Interviewer: The target is a TlpA family protein disulfide reductase from Bacteroides thetaiotaomicron.

Target sequence: MISKNPSEILVFSQDSTITPKARLSVVDYMLRINKENGSAFSSSIVDALNVAYEQLTGNTFDPKKKHIVADTQAGSMIIADLEGNTTTFDKLLKEHIGKVIYVDLWASWCAPCRATMPDAEKLRKTYKNKNVVFIYLAVNDNEEAWKRAVEQYHTSTYDGINYIVLNPKEAVFLKEIDNRHIPQYLLYDKFGKLVDTNASKPGTQEIREIINELME

Starting binder: LKEQIRETKRKIVAAVAKRFGPDSKPVQALYFLIVNIDNSDGSLAEKLKVFRFLLSMLRMLKPQ

Predicted starting complex, target first:
């Protein structure tokens, strides 16, 4: 569908088969990119977007106000899986409540990260069918290089879960865990509590002992 | 419908990144928008409709 008529914007904004929140989110995004980027749309398109915004909110669009209908907080870590599906790191963690979670912060260009991957695969095999999940979270990486490295270093075997961080410079969580160096390992208990921001690497007896302790 | 949604999202990201740059504020804001639509309570058909409209609007961007 190609929208060349400003009236299609108003049809969209009034479409009751779409939630008001989704309709507003799109209209708000368009108005913001237009204002912040030197009038990116024609005046007739902008006029229709402003009418739609006022119909949806009862207010005139104000680019200085915060986004009104966002479920995702500013500073959230946005991640994508190998097929490009997006989510937040917080939502991924919530999906695994009930299990111990071991997170490997790595990158395809990181030689010491790659060197640990054979031991990482052995660790995943040891805990196969146990209440432990292994998440490989690529930071400051290129998507194509990351995908090749996932295959080359076997980070998906034995249910390894792979994501890439899309907004590493804006993700507040990376600052909170002091992610200055990789590899870095995070450990969450089965209640989703972060218990160690510098957990032992996969080849150590210590990480196996701690994982077993947290599963109890 | 999932494949069509994924393909449409890829085109949306590519269009915004081409116009404004891959590390630009418009691209960063787009990731939040996509996640919010994906996480909404709407059906897959609703989500596809939203993403297709978004793509059609981005194709109407004025040239730089």
């Amino acid at each position: 569908m190609i929208s060349k008529n400003p009236s299609e914007i108003l049809v969209f904004s009034q479409d009751s088969t779409i939630t008001p929140k989704a309709r507003l989110s799109v209209v708000d995004y368009m108005l913001r990119i237009n204002k912040e980027n030197g009038s990116a749309f024609s005046s007739s398109i902008v006029d229709a977007l402003n009418v739609a915004y006022e119909q949806l909110t009862g207010n005139t669009f104000d680019p200085k106000k915060k986004h009104i209908v966002a479920d995702t907080q500013a500073g959230s870590m946005i991640i994508a899986d190998l097929e490009g599906n997006t989510t937040t790191f917080d939502k991924l963690l919530k999906e695994h409540i009930g299990k111990v979670i071991y997170v490997d912060l790595w990158a395809s260009w990181c030689a010491p990260c790659r060197a640990t991957m054979p031991d990482a695969e052995k660790l995943r095999k040891t805990y196969k069918n146990k209440n432990v999940v292994f998440i490989y979270l690529a930071v400051n990486d290129n998507e194509e290089a990351w995908k090749r490295a996932v295959e080359q270093y076997h980070t998906s075997t034995y249910d390894g879960i792979n994501y890439i961080v899309l907004n590493p410079k804006e993700a507040v969580f990376l600052k909170e865990i002091d992610n200055r160096h990789i590899p870095q390992y995070l450990l969450y208990d089965k209640f989703g509590k972060l218990v160690d921001t510098n957990a032992s690497k996969p080849g150590t007896q210590e990480i196996r002992e701690i994982i077993n302790e947290l599963m109890e | 419908l999932k494949e069509q949604i994924r393909e449409t999202k890829r085109k949306i990201v590519a269009a915004v990144a081409k116009r404004f740059g891959p590390d630009s504020k418009p691209v960063q804001a787009l990731y939040f928008l996509i996640v919010n639509i994906d996480n909404s309570d709407g059906s897959l058909a609703e989500k596809l409709k939203v993403f297709r409209f978004l793509l059609s609007m981005l194709r109407m961007l004025k040239p730089q």

Designer: All structures and binding effects here are computed, not measured, and could be mistaken.

Interviewer: In binder helix 2, F32 packs against target T72, A74 and I78, and N36 hydrogen-bonds to target T72. Do F32M and N36K enhance binding?

Designer: No, predicted binding is essentially unaltered. M32 shifts to target Q73, while K36 lies against the like-charged target K21, so the original contacts seem replaceable. We keep the parent sequence, as we do unless a mutant improves on it.

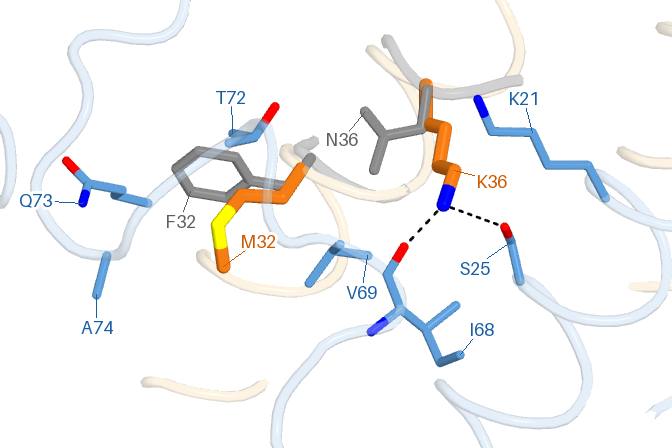
F32M and N36K near target K21, T72 and Q73, with old side chains gray, new ones orange and target residues blue. These views use one predicted model apiece and draw its polar contacts as dashes; the text follows the consensus of the predictions, so the two can differ.

Interviewer: Next, F32E comes with M57Q in helix 3, where methionine touches target I9, M30, F41 and L49. Better or worse?

Designer: Better, by prediction, and this becomes the parent sequence. E32 only grazes the target's T72 loop. Q57 still meets target I9 and M30 and hydrogen-bonds to target E8. Glutamine may suit this partly polar site, though either mutation could be responsible.

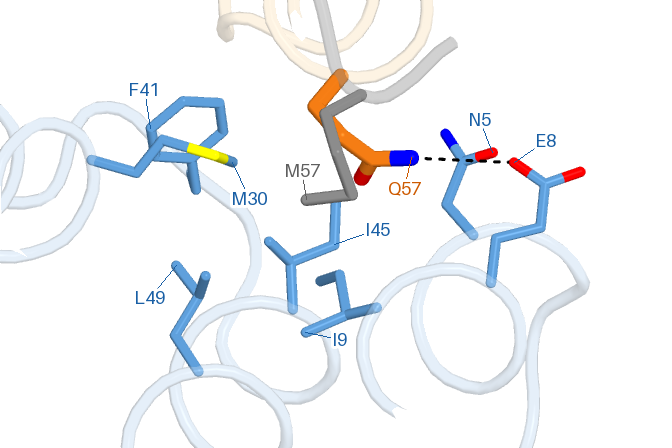
M57Q near target E8, I9 and M30.

Interviewer: K2 in helix 1 forms a salt bridge with target E83, and L30 in helix 2 rests on target Y29. Would K2L and L30E hurt the grip?

Designer: No, modelled binding holds steady, though the pose shifts. L2 has no lasting contact, while E30 packs and hydrogen-bonds with target Y29, perhaps offsetting the lost bridge.

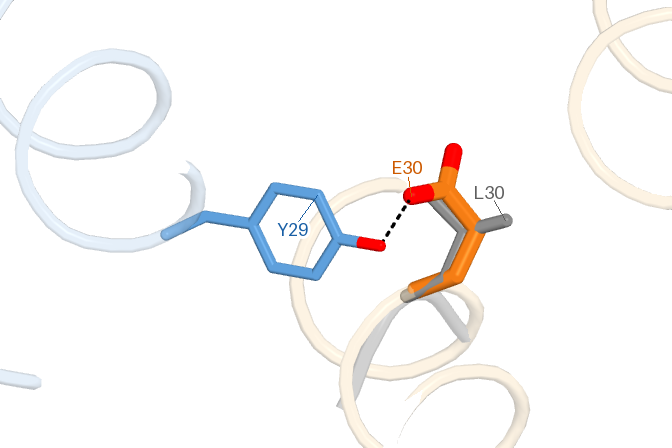
L30E beside target Y29, with the old binder laid onto the new pose.

Interviewer: F20 in helix 1 touches target N37. Q28 in helix 2 hydrogen-bonds to target N167 and touches E170. How do F20Y and Q28L change affinity?

Designer: Predicted affinity is unchanged. Y20 keeps the ring contact, and L28 hardly reaches either partner, suggesting that hydrogen bond is dispensable.

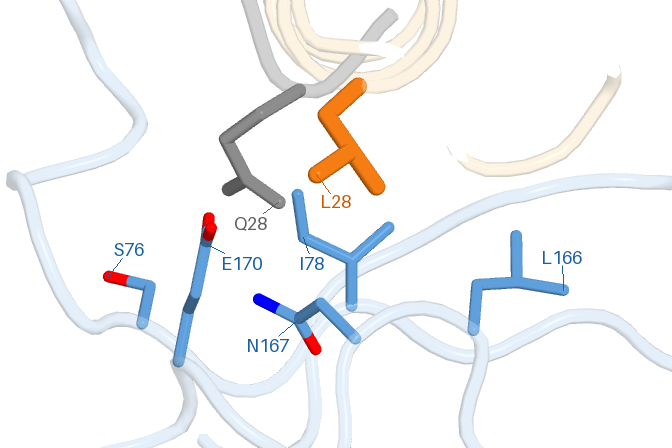
Q28L near target N167 and E170.

Interviewer: E46 in helix 3 touches target I18 and hydrogen-bonds to the target T19 backbone. Is E46K with L30K an upgrade?

Designer: No, it's a large predicted downgrade. K30 still meets target Y29, but K46 touches only target T17, and binder K49 loses its bond to that threonine. Reversing the charge may unsettle this loop contact, though L30K could contribute.

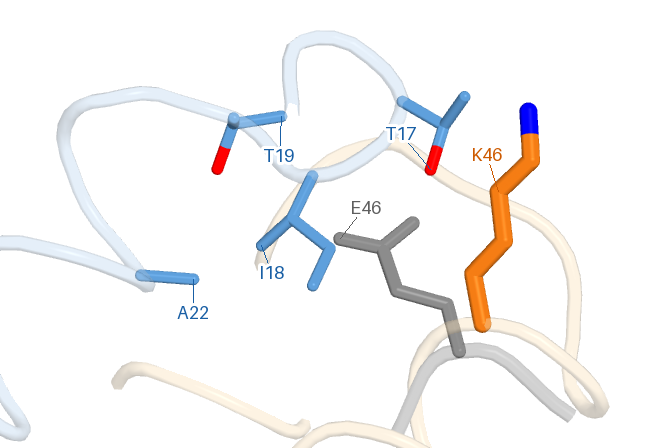
E46K near target T17, I18 and T19.

Interviewer: K49 in helix 3 also forms a salt bridge with target D15, while Q57 bonds to target E8. Is the K49Q, Q57Y mutant a stronger binder?

Designer: No, it's predicted to be weaker. Q49 retains just a hydrogen bond to target D15. Y57 packs more widely and bonds to the target N5 backbone, but loses E8. Extra packing apparently cannot replace those charged partners.

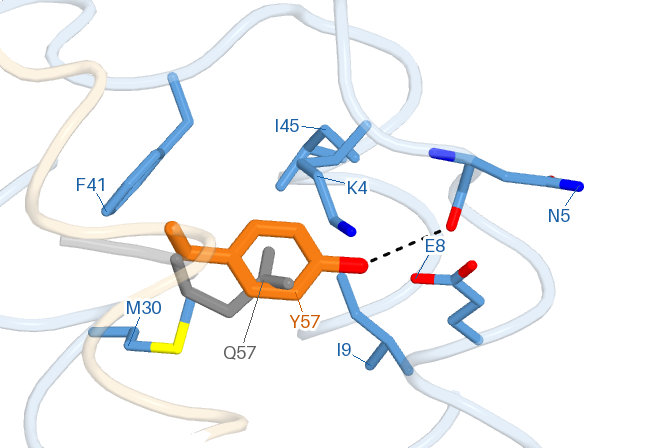
Q57Y near target N5, E8, I9 and I45.

Interviewer: R6 in helix 1 touches target E83 and lies near K147. F53 in helix 3 packs against target E8, I9, F12 and V26. Do R6S and F53Y enhance binding?

Designer: No, computed binding is greatly diminished. S6 scarcely reaches the target. Y53 keeps its hydrophobic partners, but binder Q57 loses target I9. The added hydroxyl may fit poorly in this greasy patch.

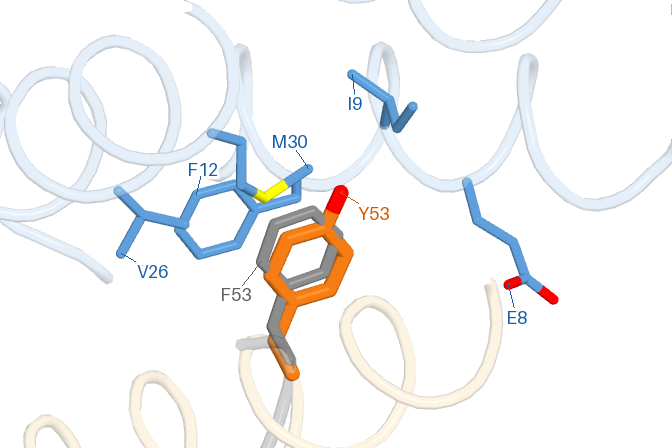
F53Y near target I9, F12 and V26.

Interviewer: S56 in helix 3 brushes target E8, and L61 in the tail rests on target A40 and F41. Better or worse with S56N and L61H?

Designer: Worse; predicted binding drops. N56 hydrogen-bonds to target E8, but H61 makes little contact, and binder K62 loses its backbone bond to target A40. Leucine probably helps seat the tail.

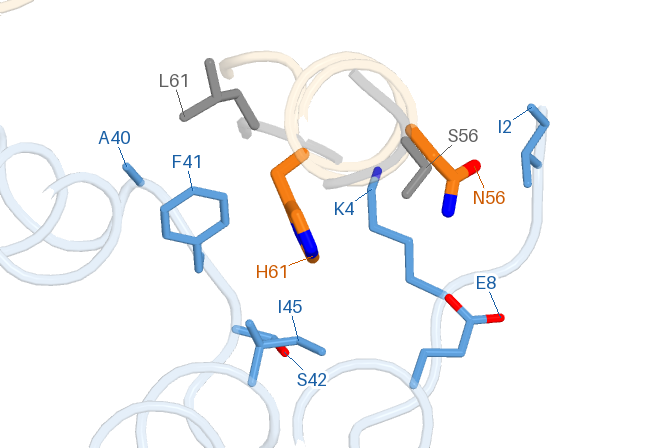
S56N and L61H near target E8, A40 and F41.

Interviewer: D38 in helix 2 hydrogen-bonds to target T86, and M60 in helix 3 touches target I45. Would D38E and M60I hurt?

Designer: Yes, they're expected to weaken binding. E38 keeps the bonds and I60 adds target N5, while binder Q57 loses target I9. These contacts don't clearly explain the drop.

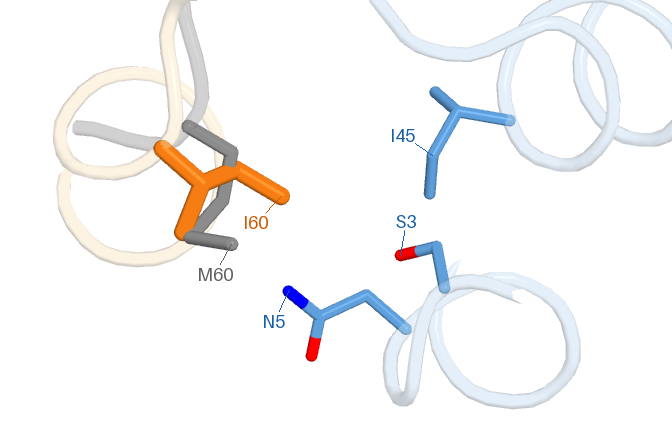
M60I near target N5 and I45.

Interviewer: N36 now touches target A70 and bonds to the D71 backbone. How does N36L, paired with F53Y at the hydrophobic patch, change affinity?

Designer: It lowers predicted affinity sharply. L36 packs against target K21, S25, V69 and D71 but loses the bond. Y53 keeps its partners, yet binder V50 loses target F12 and binder Q57 again loses target I9. Two steep drops implicate F53Y, although it never appears alone.

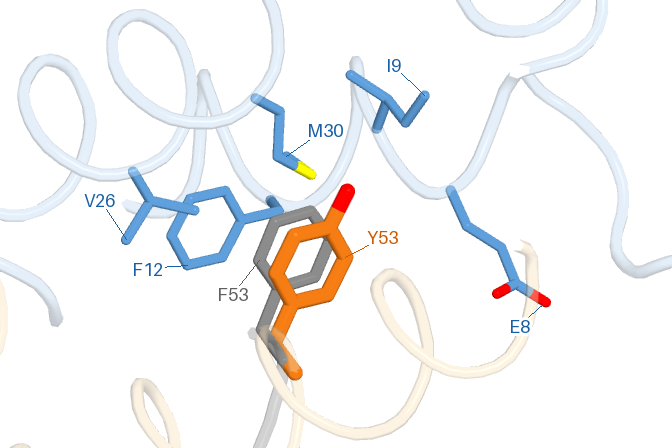
F53Y near target E8, I9 and F12.

Interviewer: What about N36D at that same loop contact, with N39Q in helix 2, where asparagine just skims target T86 and K91? An upgrade?

Designer: Yes, a predicted upgrade, and our new parent sequence. D36 hydrogen-bonds to the target's D71 and T72 backbone and T72 side chain, while the longer Q39 reaches the target T86 backbone. Together these bonds plausibly outweigh repulsion from target D71.

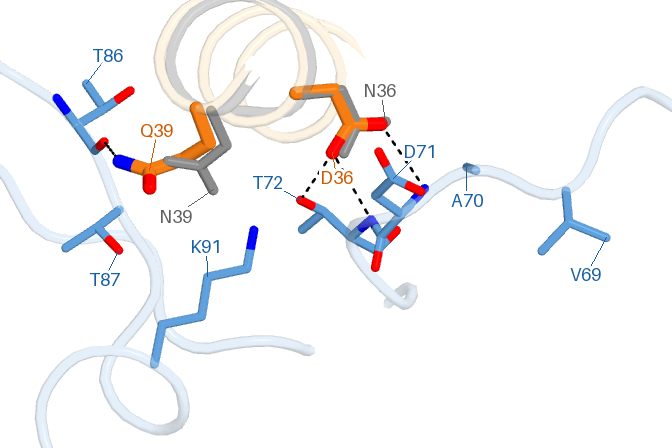
N36D and N39Q near target D71, T72 and T86.

Interviewer: Y31 in helix 2 packs against target I78, L166 and N167, and Q28 bonds to that asparagine. Is the Q28F, Y31L mutant stronger?

Designer: No, it's modelled to bind about as well. F28 lies against target N167 and E170 without the bond, and L31 keeps target I78 and L166. Nonpolar packing seems sufficient here.

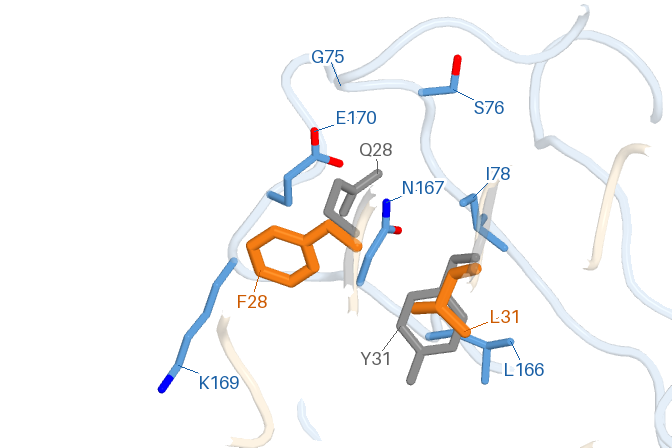
Q28F and Y31L near target I78, L166 and N167.

Interviewer: R10 in helix 1 has no stable target contact. Does R10K with Q28F enhance binding?

Designer: No, predicted binding is diminished, although K10 gains a salt bridge with target E144. Binder F28 and Y31 both lose target N167. Since Q28F is tolerated beside L31, its neighbor may matter, or R10K may be costly.

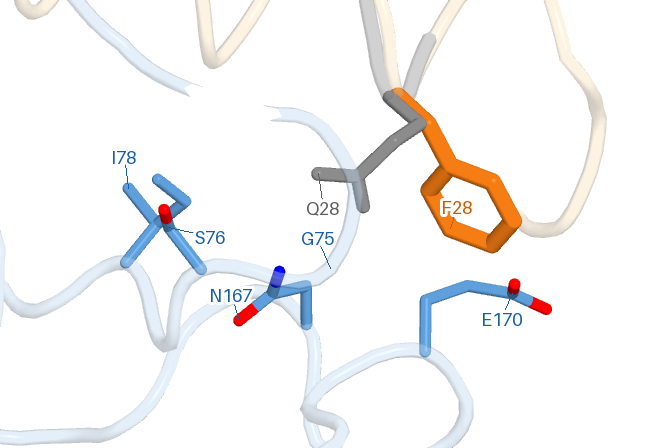
Q28F near target N167 and E170.

Interviewer: L33 in helix 2 packs against target S25, V26 and Y29, the tyrosine that binder L30 also touches. Better or worse with L30Y and L33H?

Designer: Worse, in the predictions. Y30 stays on target Y29. H33 hydrogen-bonds to target S25 and D28 but leaves V26, so polar bonds may be poor compensation for leucine's packing.

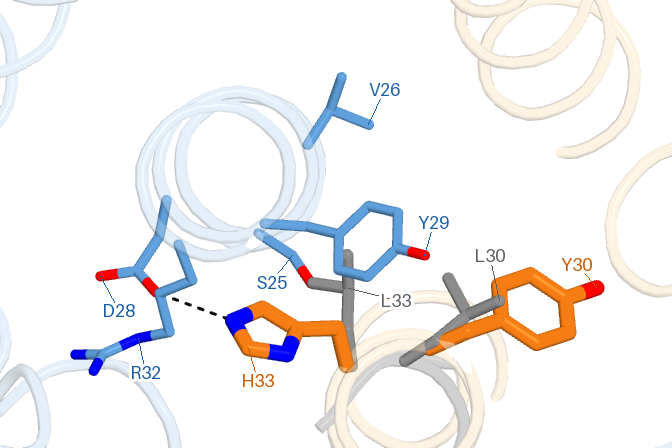
L30Y and L33H near target V26, D28 and Y29.

Interviewer: Would F20L and K49E hurt, given F20's contact with target N37 and K49's bridge to target D15?

Designer: Yes, computed binding weakens. L20 still touches target N37, but E49 puts a negative charge beside target D15 and loses the bond to T17. As with K49Q, losing the salt bridge is a likely cause.

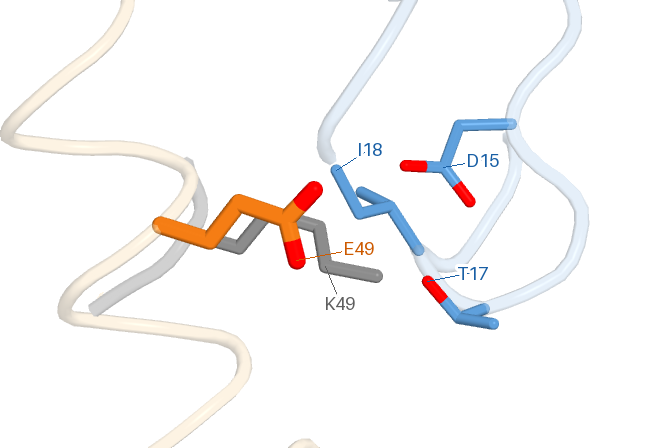
K49E near target D15, T17 and I18.

Interviewer: V35 in helix 2 packs against target I78, T86 and T87. How does V35I, with F20A at the target N37 contact, change affinity?

Designer: Predicted affinity falls steeply. A20 hardly reaches target N37, I35 loses target I78, and binder D23 loses its salt bridge with target K169. Removing the ring or crowding the valine's site could each be responsible.

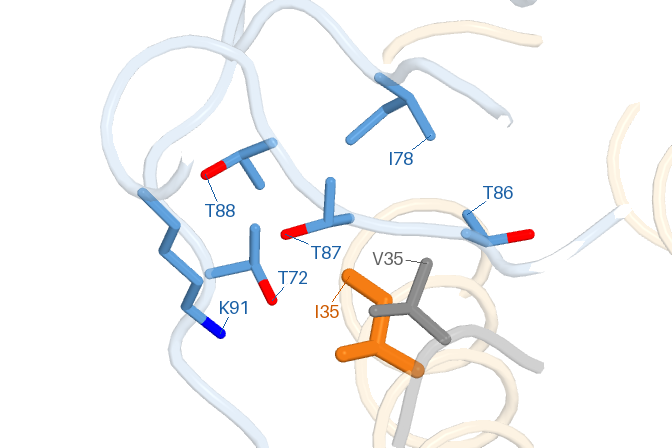
V35I near target I78, T86 and T87.

Interviewer: Which design comes out best overall?

Designer: The one carrying F32E, N36D, N39Q and M57Q. It has a confidently modelled interface and is predicted to bind far better than the start.

Final binder: LKEQIRETKRKIVAAVAKRFGPDSKPVQALYELIVDIDQSDGSLAEKLKVFRFLLSQLRMLKPQ

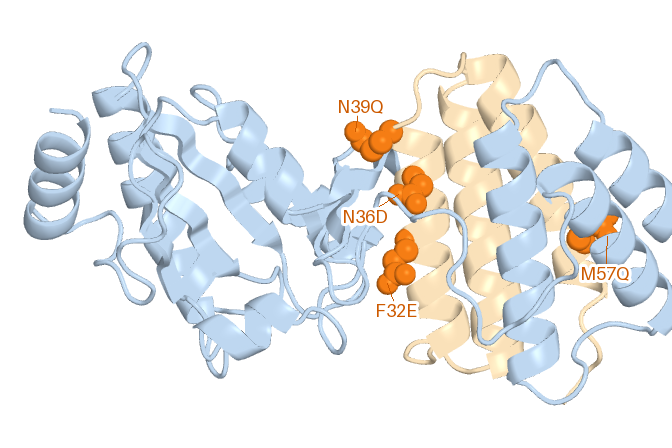
The final complex, target pale blue and binder pale orange, with side chains that differ from the start as orange spheres.

Interviewer: What does this target want from a binder?

Designer: Mutations come in pairs, so individual preferences are inferred. The predictions favor hydrophobic anchors: binder F53 against target I9, F12 and V26, L33 against V26 and Y29, V35 against I78, and L61 against A40 and F41, plus an aromatic ring at binder position 20.

Around these, they favor well-placed polar groups: binder D36 at the target's D71–T72 loop, D38 and Q39 at target T86, E46 at target T19, K49 at target D15, and Q57 at target E8. Binder positions 28, 31 and 32 look more forgiving.

They disfavor tyrosine at binder position 53, histidine at 33 or 61, alanine at 20, extra bulk at 35, and removing or reversing the charges at 46 and 49.